Substitutions in a minibinder against an (R)-specific enoyl-CoA hydratase

The target was an (R)-specific enoyl-CoA hydratase from Planctomycetota, possibly a single domain of the protein: MTPRTRETLQLGDSGSFVKTITEKDIFSFADASGDFNPLHIDEEYARRSKFGRRIAHGILTAGIISTVLGGEIPGLGTIFGELHIRFLAPVFIGDTITATATVMEIIHPKRIRLMVACTNQSGEDVAIGNAIVRPPETTRIIA

The starting design was a minibinder of 91 residues: GAAERLRIAQALAREGRRLLREMMRRLRADETTAREMFDYRMAVGDLLIAARETGPKRATAELARIIKTMRRALLAQIPKERRERKRNGLN

Predicted starting complex, target first:
């Protein structure tokens, strides 16, 4: 199996990670981030909003992209440098989100641009964007 | 009002269609890169966000379809650029 490092990464290399968003995830993220906006945690408040139900923090959903970058492509040892993202649709409790990253541009051996997206169980894009990361070197991974 | 919001939504959808046509024309002419195609897709993403604020769902559904179409074209373009880099001695 070919390691995913600066020396082995190529345009088009891709990976994904699937996560179902739970109420526990939302409250844990609220605790960790301090973001207790009632749109995320207060069902009655959210019911009266244009969304009609509680929605996940957009950045919680985008955080699944970090899982892909650090665990799939490029993988372990990757340093997350930049994230540019557009949130296209709400994410509700129970939605199953697939985060996908694809190598789109090798700017520099230490700066790789990946196209990223989060899609829900219906195939809808809930977020699209790109990330810039610093992949590990092969010699540094093999310790 | 509702009529103005519909007019704005339709204009956003028209711009999305224009961007898709332009991107595809340049792609067929070999005049664009995966990075430029990504920028087209992000621009349509902005149109979709704006269209959601107007209310009418037909425009947002069309813009979402355009975003998916652009993604497919972009994913096909990336391997082409990889092959071109290898032919030119780049990795």
């Amino acid at each position: 199996m070919t390691p995913r490092t600066r020396e082995t990464l190529q345009l088009g290399d891709s990976g994904s990670f699937v996560k179902t968003i739970t109420e526990k995830d939302i409250f844990s993220f609220a605790d960790a981030s301090g973001d207790f906006n009632p749109l995320h945690i207060d069902e009655e408040y959210a019911r009266r909003s244009k969304f009609g139900r509680r929605i996940a923090h957009g950045i919680l959903t985008a955080g699944i992209i970090s899982t892909v970058l650090g665990g799939e492509i490029p993988g372990l040892g990757t340093i997350f440098g930049e994230l540019h993202i557009r949130f296209l649709a709400p994410v509700f409790i129970g939605d199953t989100i697939t985060a996908t990253a694809t190598v789109m541009e090798i700017i520099h051996p230490k700066r790789i641009r990946l196209m990223v997206a989060c899609t829900n169980q219906s195939g809808e894009d809930v977020a699209i964007g790109n990330a810039i990361v610093r992949p590990p070197e092969t010699t540094r991974i093999i310790a | 009002g509702a009529a103005e919001r519909l007019r704005i939504a339709q204009a956003l959808a028209r711009e999305g269609r224009r961007l898709l046509r332009e991107m595809m024309r340049r792609l067929r002419a070999d005049e664009t890169t995966a990075r430029e195609m990504f920028d087209y897709r992000m621009a349509v993403g902005d149109l979709l966000i704006a269209a959601r604020e107007t209310g009418p769902k037909r425009a947002t559904a069309e813009l979402a379809r355009i975003i998916k179409t652009m993604r497919r074209a972009l994913l096909a373009q990336i391997p082409k650029e990889r092959r071109e880099r290898k032919r030119n001695g780049l990795n």

The site was a face of the target's strands and the adjoining loops. From binder helix 2, Phe38 lay against target Met104, Gly129 and Asn130, Met42 against Arg86, Ile128 and Gly129, and Leu48 and Ile49 against Leu88. Binder Arg35, Arg41 and Asp46 formed salt bridges with target Glu105, Asp125 and Arg86, respectively. Helix 3 covered target Leu11, Thr102, Met104 and Met115. All structures and effects on binding described here were computed, and none has been tested by experiment.

The first candidate, A34L/E81M, was predicted to associate with the target less readily than the starting design. Binder Ala34 in helix 2 had only grazed target Met104, and Glu81 in helix 3 had only grazed Leu11. Larger nonpolar side chains might have extended those contacts, but the variant had no reliable bound structure, and the effects of the two substitutions could not be separated.

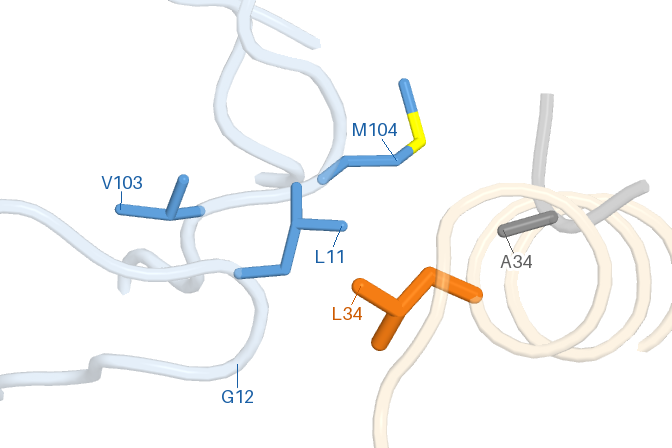
A34L near target Leu11, Gly12, Val103 and Met104, with the old side chain gray, the new one orange and target residues blue. Only one of the repeated predictions is pictured each time, with dashes for its possible hydrogen bonds; the text goes by what most predictions agree on, which may be fewer bonds.

Upon L48M/K68S, the modeled complex formed far less readily. Binder Leu48 had rested on target Leu88, while Lys68 in helix 3 had brushed Gly123, Glu124 and Asp125. The variant could not be placed with confidence. Either replacing a branched side chain with a flexible one or removing a positive charge beside acidic residues could have been responsible.

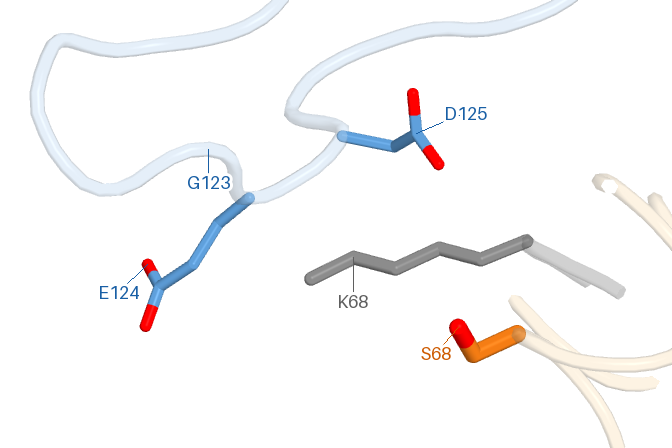
K68S, laid onto the earlier design's pose, near target Gly123, Glu124 and Asp125.

For E36Q, the model indicated severely impaired binding. Binder Glu36 in helix 2 had made no lasting contact with the target, and the glutamine variant had no dependable pose. The contacts did not explain why neutralizing this residue mattered so much.

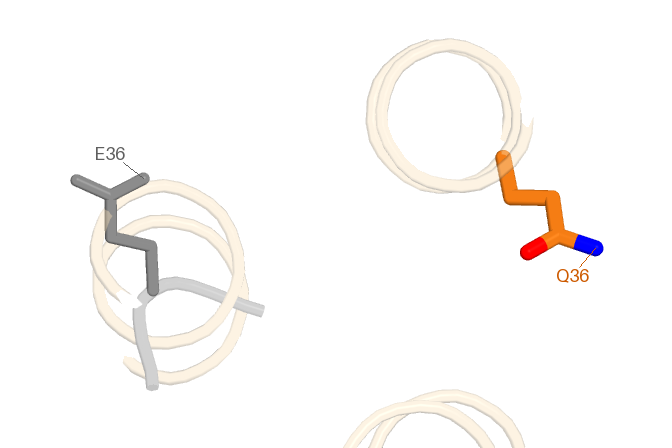
E36Q, laid onto the earlier design's pose, with no target residue close enough to show.

Predicted binding under Q10K was improved, and this candidate became the working design. Binder position 10 lies in helix 1, and neither glutamine nor lysine engaged the target steadily. Near the other end of the chain, binder Asn91 gained a hydrogen bond to the backbone of target Glu7. The benefit was presumably indirect.

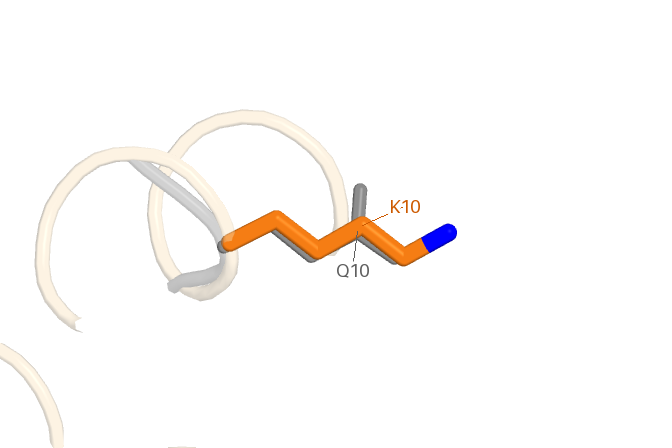
Q10K, with no target residue close enough to show.

With K86E, computed binding held roughly steady. Binder Lys86 in helix 3 had hydrogen-bonded to target Gln10, which the glutamate scarcely reached. That bond therefore seemed dispensable, and even a charge reversal was tolerated. The working design kept its lysine.

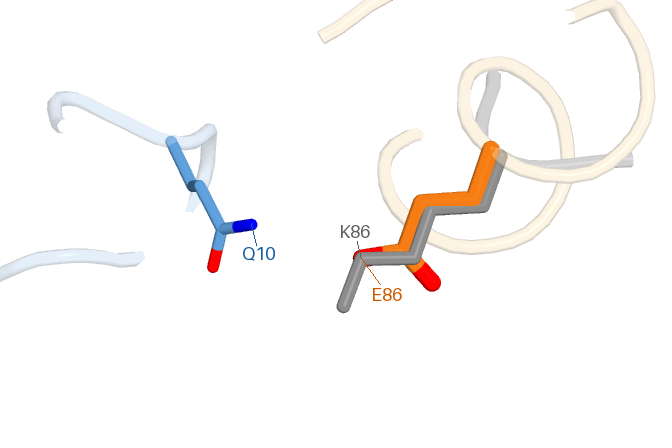
K86E beside target Gln10.

The R85K variant was expected to associate less readily than the working design and was set aside. Binder Arg85 in helix 3 had lain against target Leu11 and Ile106, whereas lysine held on to neither. Binder Arg35 also left target Arg113, and the Asn91 hydrogen bond disappeared. Gains elsewhere, including a salt bridge from binder Arg82 to target Asp13, did not compensate. Since the charge was unchanged, arginine's reach and flat guanidinium group probably mattered here.

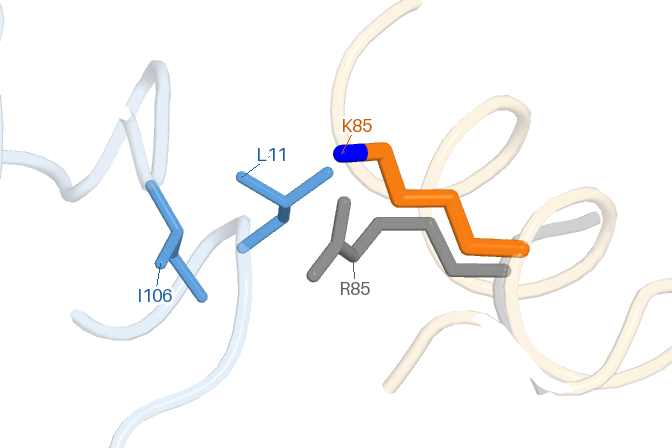
R85K beside target Leu11 and Ile106.

Upon F38N, the complex was predicted to form far more readily, and the substitution joined Q10K in the working design. The phenylalanine in helix 2 had touched target Met104, Met115, Gly129 and Asn130, while asparagine kept only Met104. Its neighbors adjusted: binder Arg35 settled against target Glu105, Met42 reached Ile85, and Arg41 met Met115 while giving up its salt bridge to Asp125. My reading is that the ring was an awkward fit over this partly polar patch, and that a slimmer amide let the helix seat better.

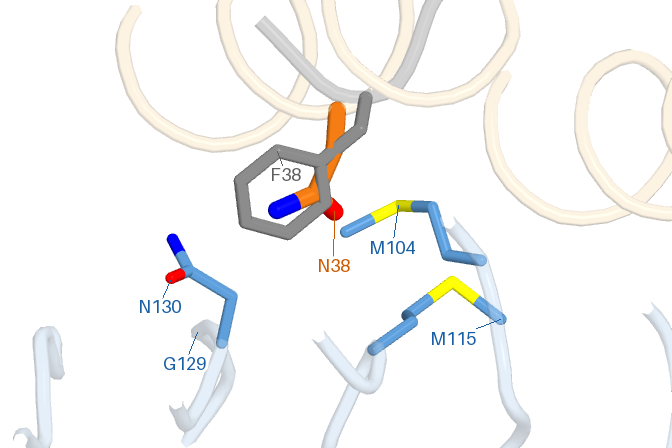
F38N among target Met104, Met115, Gly129 and Asn130.

The calculation for A3E/D30N showed essentially unaltered binding, and the pair was not retained. Binder position 3 lies in helix 1 and position 30 in the loop before helix 2. Neither had a persistent target contact before or after, consistent with the lack of effect.

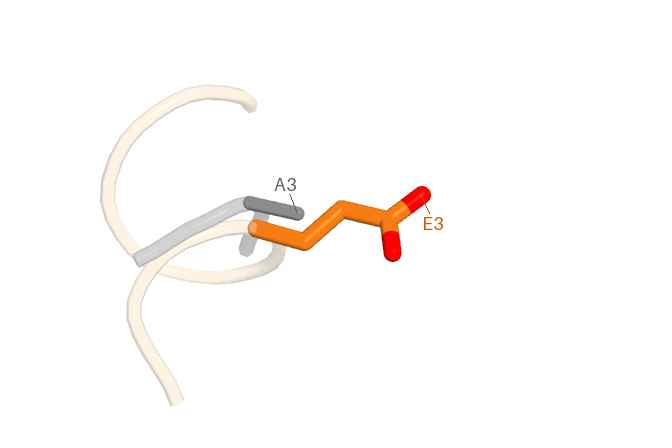
A3E, with no target residue close enough to show.

Modeled binding under A64R was greatly impaired. Binder Ala64 in helix 3 had no steady contact with the target, and the variant yielded no trustworthy complex. In the earlier pose an arginine there would lie near target Phe87, Leu88 and Ala89. A long, charged side chain may have crowded that largely nonpolar stretch.

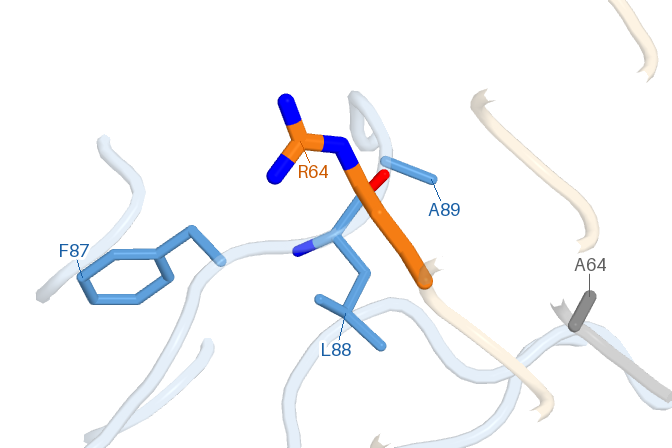
A64R, laid onto the earlier design's pose, near target Phe87, Leu88 and Ala89.

With R41Y, predicted binding stayed about the same, and the working design was unchanged. Binder Arg41 in helix 2 had leaned on target Met115 and Ile128, and tyrosine retained only Ile128. Meanwhile binder Asn38 gained a hydrogen bond to target Asn130, Arg71 a salt bridge to Asp125, and Ile78 a contact with Met104. Position 41 apparently did not need a positive charge.

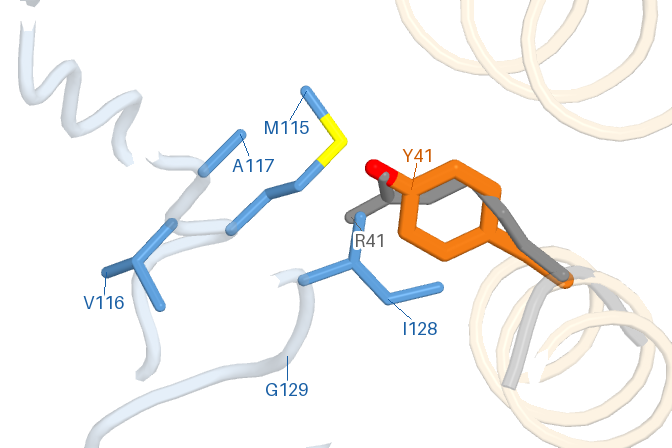
R41Y near target Met115, Val116, Ala117, Ile128 and Gly129.

The L74M/R82I candidate was computed to associate less readily and was dropped. Both positions lie in binder helix 3. Methionine at 74 covered target Met104 and Met115 as leucine had. Isoleucine at 82 still touched target Leu11, but lost the arginine's contact with Gln10 and its hydrogen bond to the Leu11 backbone, which a hydrocarbon side chain cannot make. Helix 2 contacts also shifted, and binder Arg35 lost its salt bridge to target Glu105. The missing polar interactions were a plausible cause, though neither substitution was tried alone.

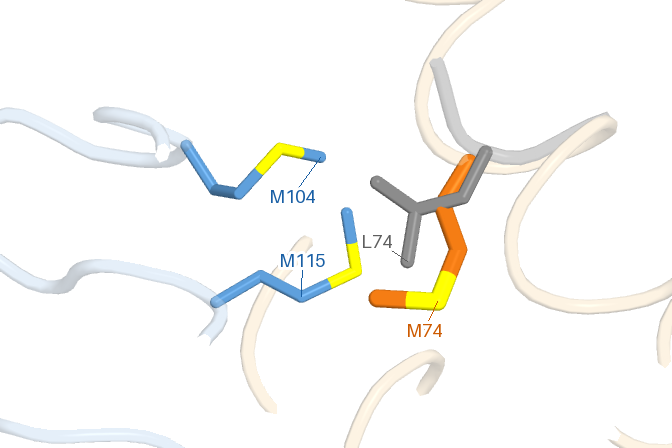
L74M against target Met104 and Met115.

Upon I78Y, the predicted complex formed much less readily. Binder Ile78 in helix 3 had sat on target Leu11, and tyrosine touched Gly12 as well. However, binder Arg85 lost target Ile106, and Arg35 lost Arg113. The larger ring may have displaced the binder, making a local contact at the expense of the overall fit.

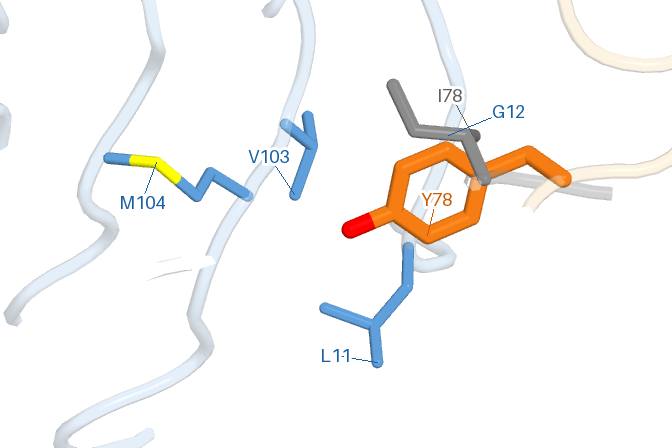
I78Y, with the old binder laid onto the new pose, near target Leu11, Gly12, Val103 and Met104.

For K86R, the model gave practically unaltered binding, so lysine stayed. In this working design binder Lys86 made only glancing contact with target Gln10, and arginine formed a hydrogen bond to it. As with glutamate at this position, the presence or absence of that bond seemed to make little difference.

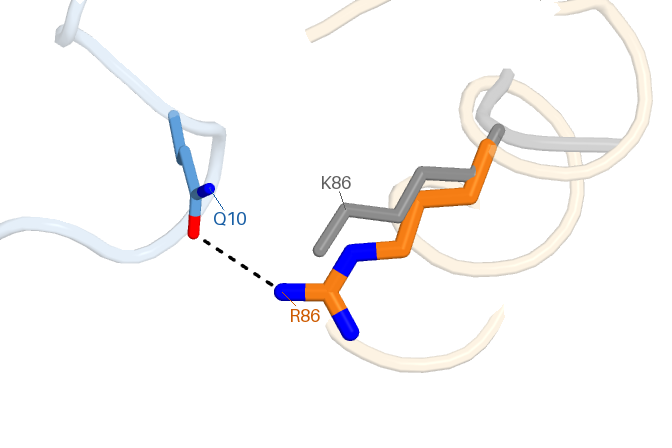
K86R beside target Gln10.

Expected binding under M42R was sharply impaired. Binder Met42 in helix 2 had spread across target His84, Ile85, Arg86, Ile128 and Gly129. Arginine kept only Arg86, bringing like charges together. Binder Ile49 also lost target Arg86, Ile67 lost Ile128, and Lys68 lost its salt bridge to Asp125. Repulsion and the loss of nonpolar packing probably both contributed.

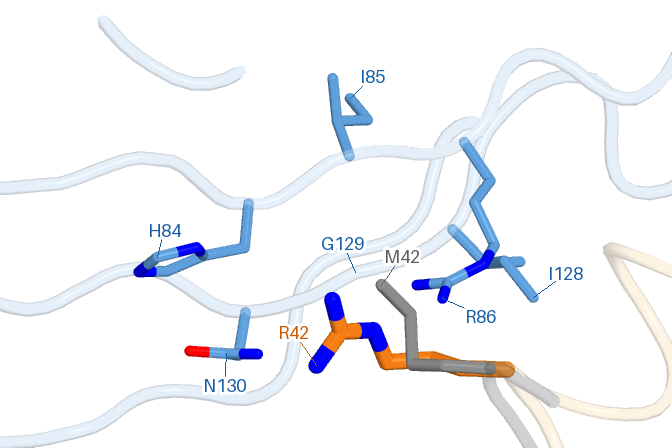
M42R among target His84, Ile85, Arg86, Ile128, Gly129 and Asn130.

With R71K, computed binding weakened greatly. Binder Arg71 in helix 3 had lain along target Met115, and no convincing pose emerged with lysine. As at position 85, keeping the charge was not enough. This suggested a need for arginine's shape, although the variant offered no contacts to confirm it.

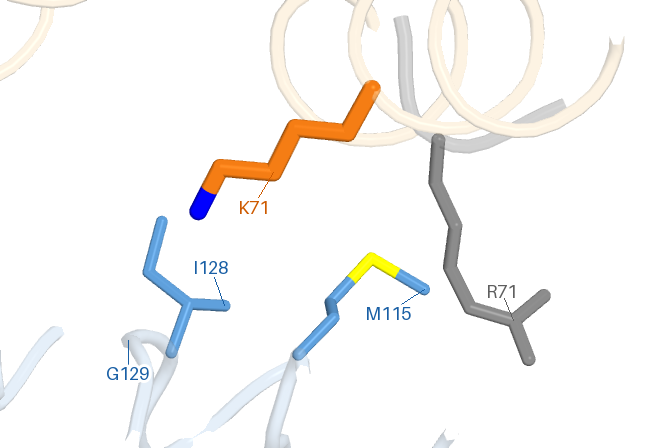
R71K, laid onto the earlier design's pose, near target Met115, Ile128 and Gly129.

The N38Q variant was predicted to associate about as readily as the working design, which kept asparagine. Binder Asn38 had touched target Met104, and the longer glutamine added Met115 and a hydrogen bond to the Gly129 backbone. Elsewhere, binder Arg41 lost target Met115 and Arg52 lost a salt bridge to Glu124. Either amide seemed to suit this patch better than the original aromatic ring.

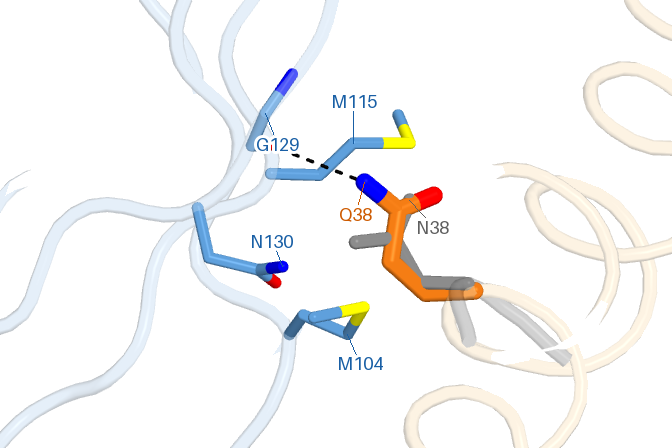
N38Q among target Met104, Met115, Gly129 and Asn130.

Upon T32I/R41E, the modeled complex formed more readily, and both substitutions entered the working design. Binder position 32, in the loop before helix 2, made no steady target contact as either residue. Glu41 only skimmed target Met115 and Ile128, where arginine had packed, and binder Met42 lost Ile128. In return, binder Asn38 hydrogen-bonded to target Asn130 and the Gly129 backbone, and Arg71 paired with Asp125. Removing Arg41 may have made room for these interactions, but R41Y had produced the Asn130 and Asp125 contacts with no predicted benefit. The gain could not be assigned to either substitution.

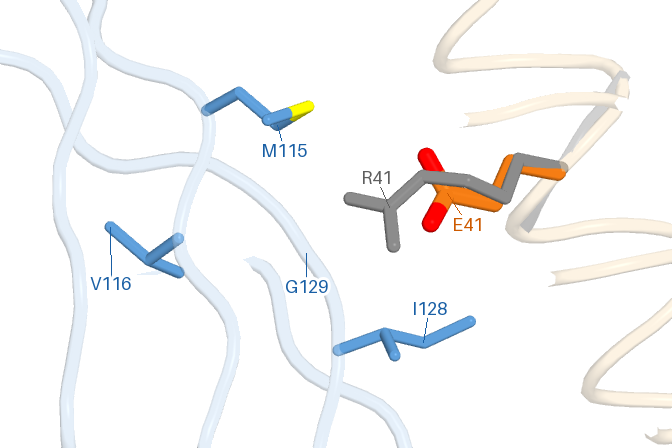
R41E near target Met115, Val116, Ile128 and Gly129.

For D30N/R58A, the model indicated strongly impaired binding, and the pair was discarded. Neither binder Asp30 in the loop nor Arg58 in helix 3 had been in steady contact with the target, and the variant had no reliable pose, so contacts offered no explanation. The earlier tolerance of D30N cast some suspicion on R58A, but that had been with a different partner substitution and working design.

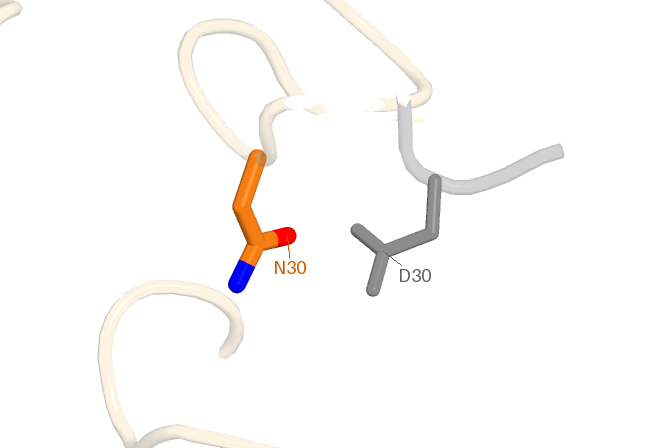
D30N, laid onto the earlier design's pose, with no target residue close enough to show.

The best design overall carried Q10K/T32I/F38N/R41E. It had a confidently modeled interface and was predicted to bind far better than the starting design. Its sequence was: GAAERLRIAKALAREGRRLLREMMRRLRADEITAREMNDYEMAVGDLLIAARETGPKRATAELARIIKTMRRALLAQIPKERRERKRNGLN

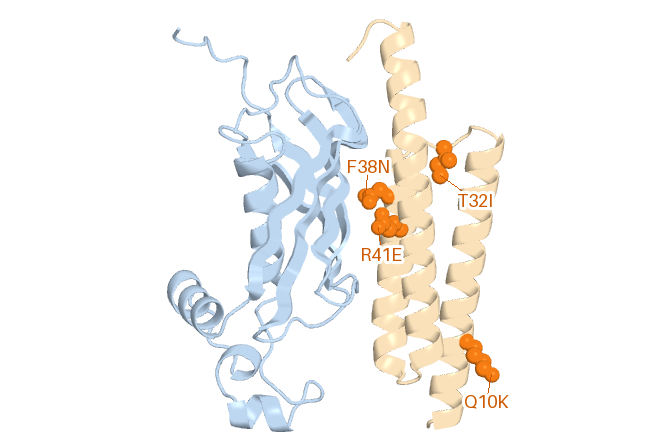
The final complex, with the target pale blue, the binder pale orange and the side chains that differ from the start shown as orange spheres.

For this target, the predictions favored a binder that combined well-fitted packing with polar contacts to side chains and backbone. On helix 2, that meant an amide at 38 facing target Met104, Gly129 and Asn130, and an uncharged methionine at 42 over His84, Ile85 and Arg86. Around them, the final model paired binder Arg35 with target Glu105, Asp46 with Arg86 and Glu53 with Lys50, while Ile49 and Arg52 held Leu88. On helix 3, the aliphatic Ile67, Leu74, Leu75 and Ile78 covered target Ile128, Met104, Met115, Thr102 and Leu11, and Lys68 and Arg71 met Asp125. Arginine was preferred to lysine at 71 and 85, and probably to isoleucine at 82, where it bonded to the target's Leu11 backbone. Binder positions 41 and 86 were more permissive.

The predictions argued against the aromatic rings tried at binder positions 38 and 78, a positive charge at 42 beside target Arg86, and an arginine in place of the small Ala64. They also favored keeping binder Glu36 and Lys10, even though neither made steady contact with the target.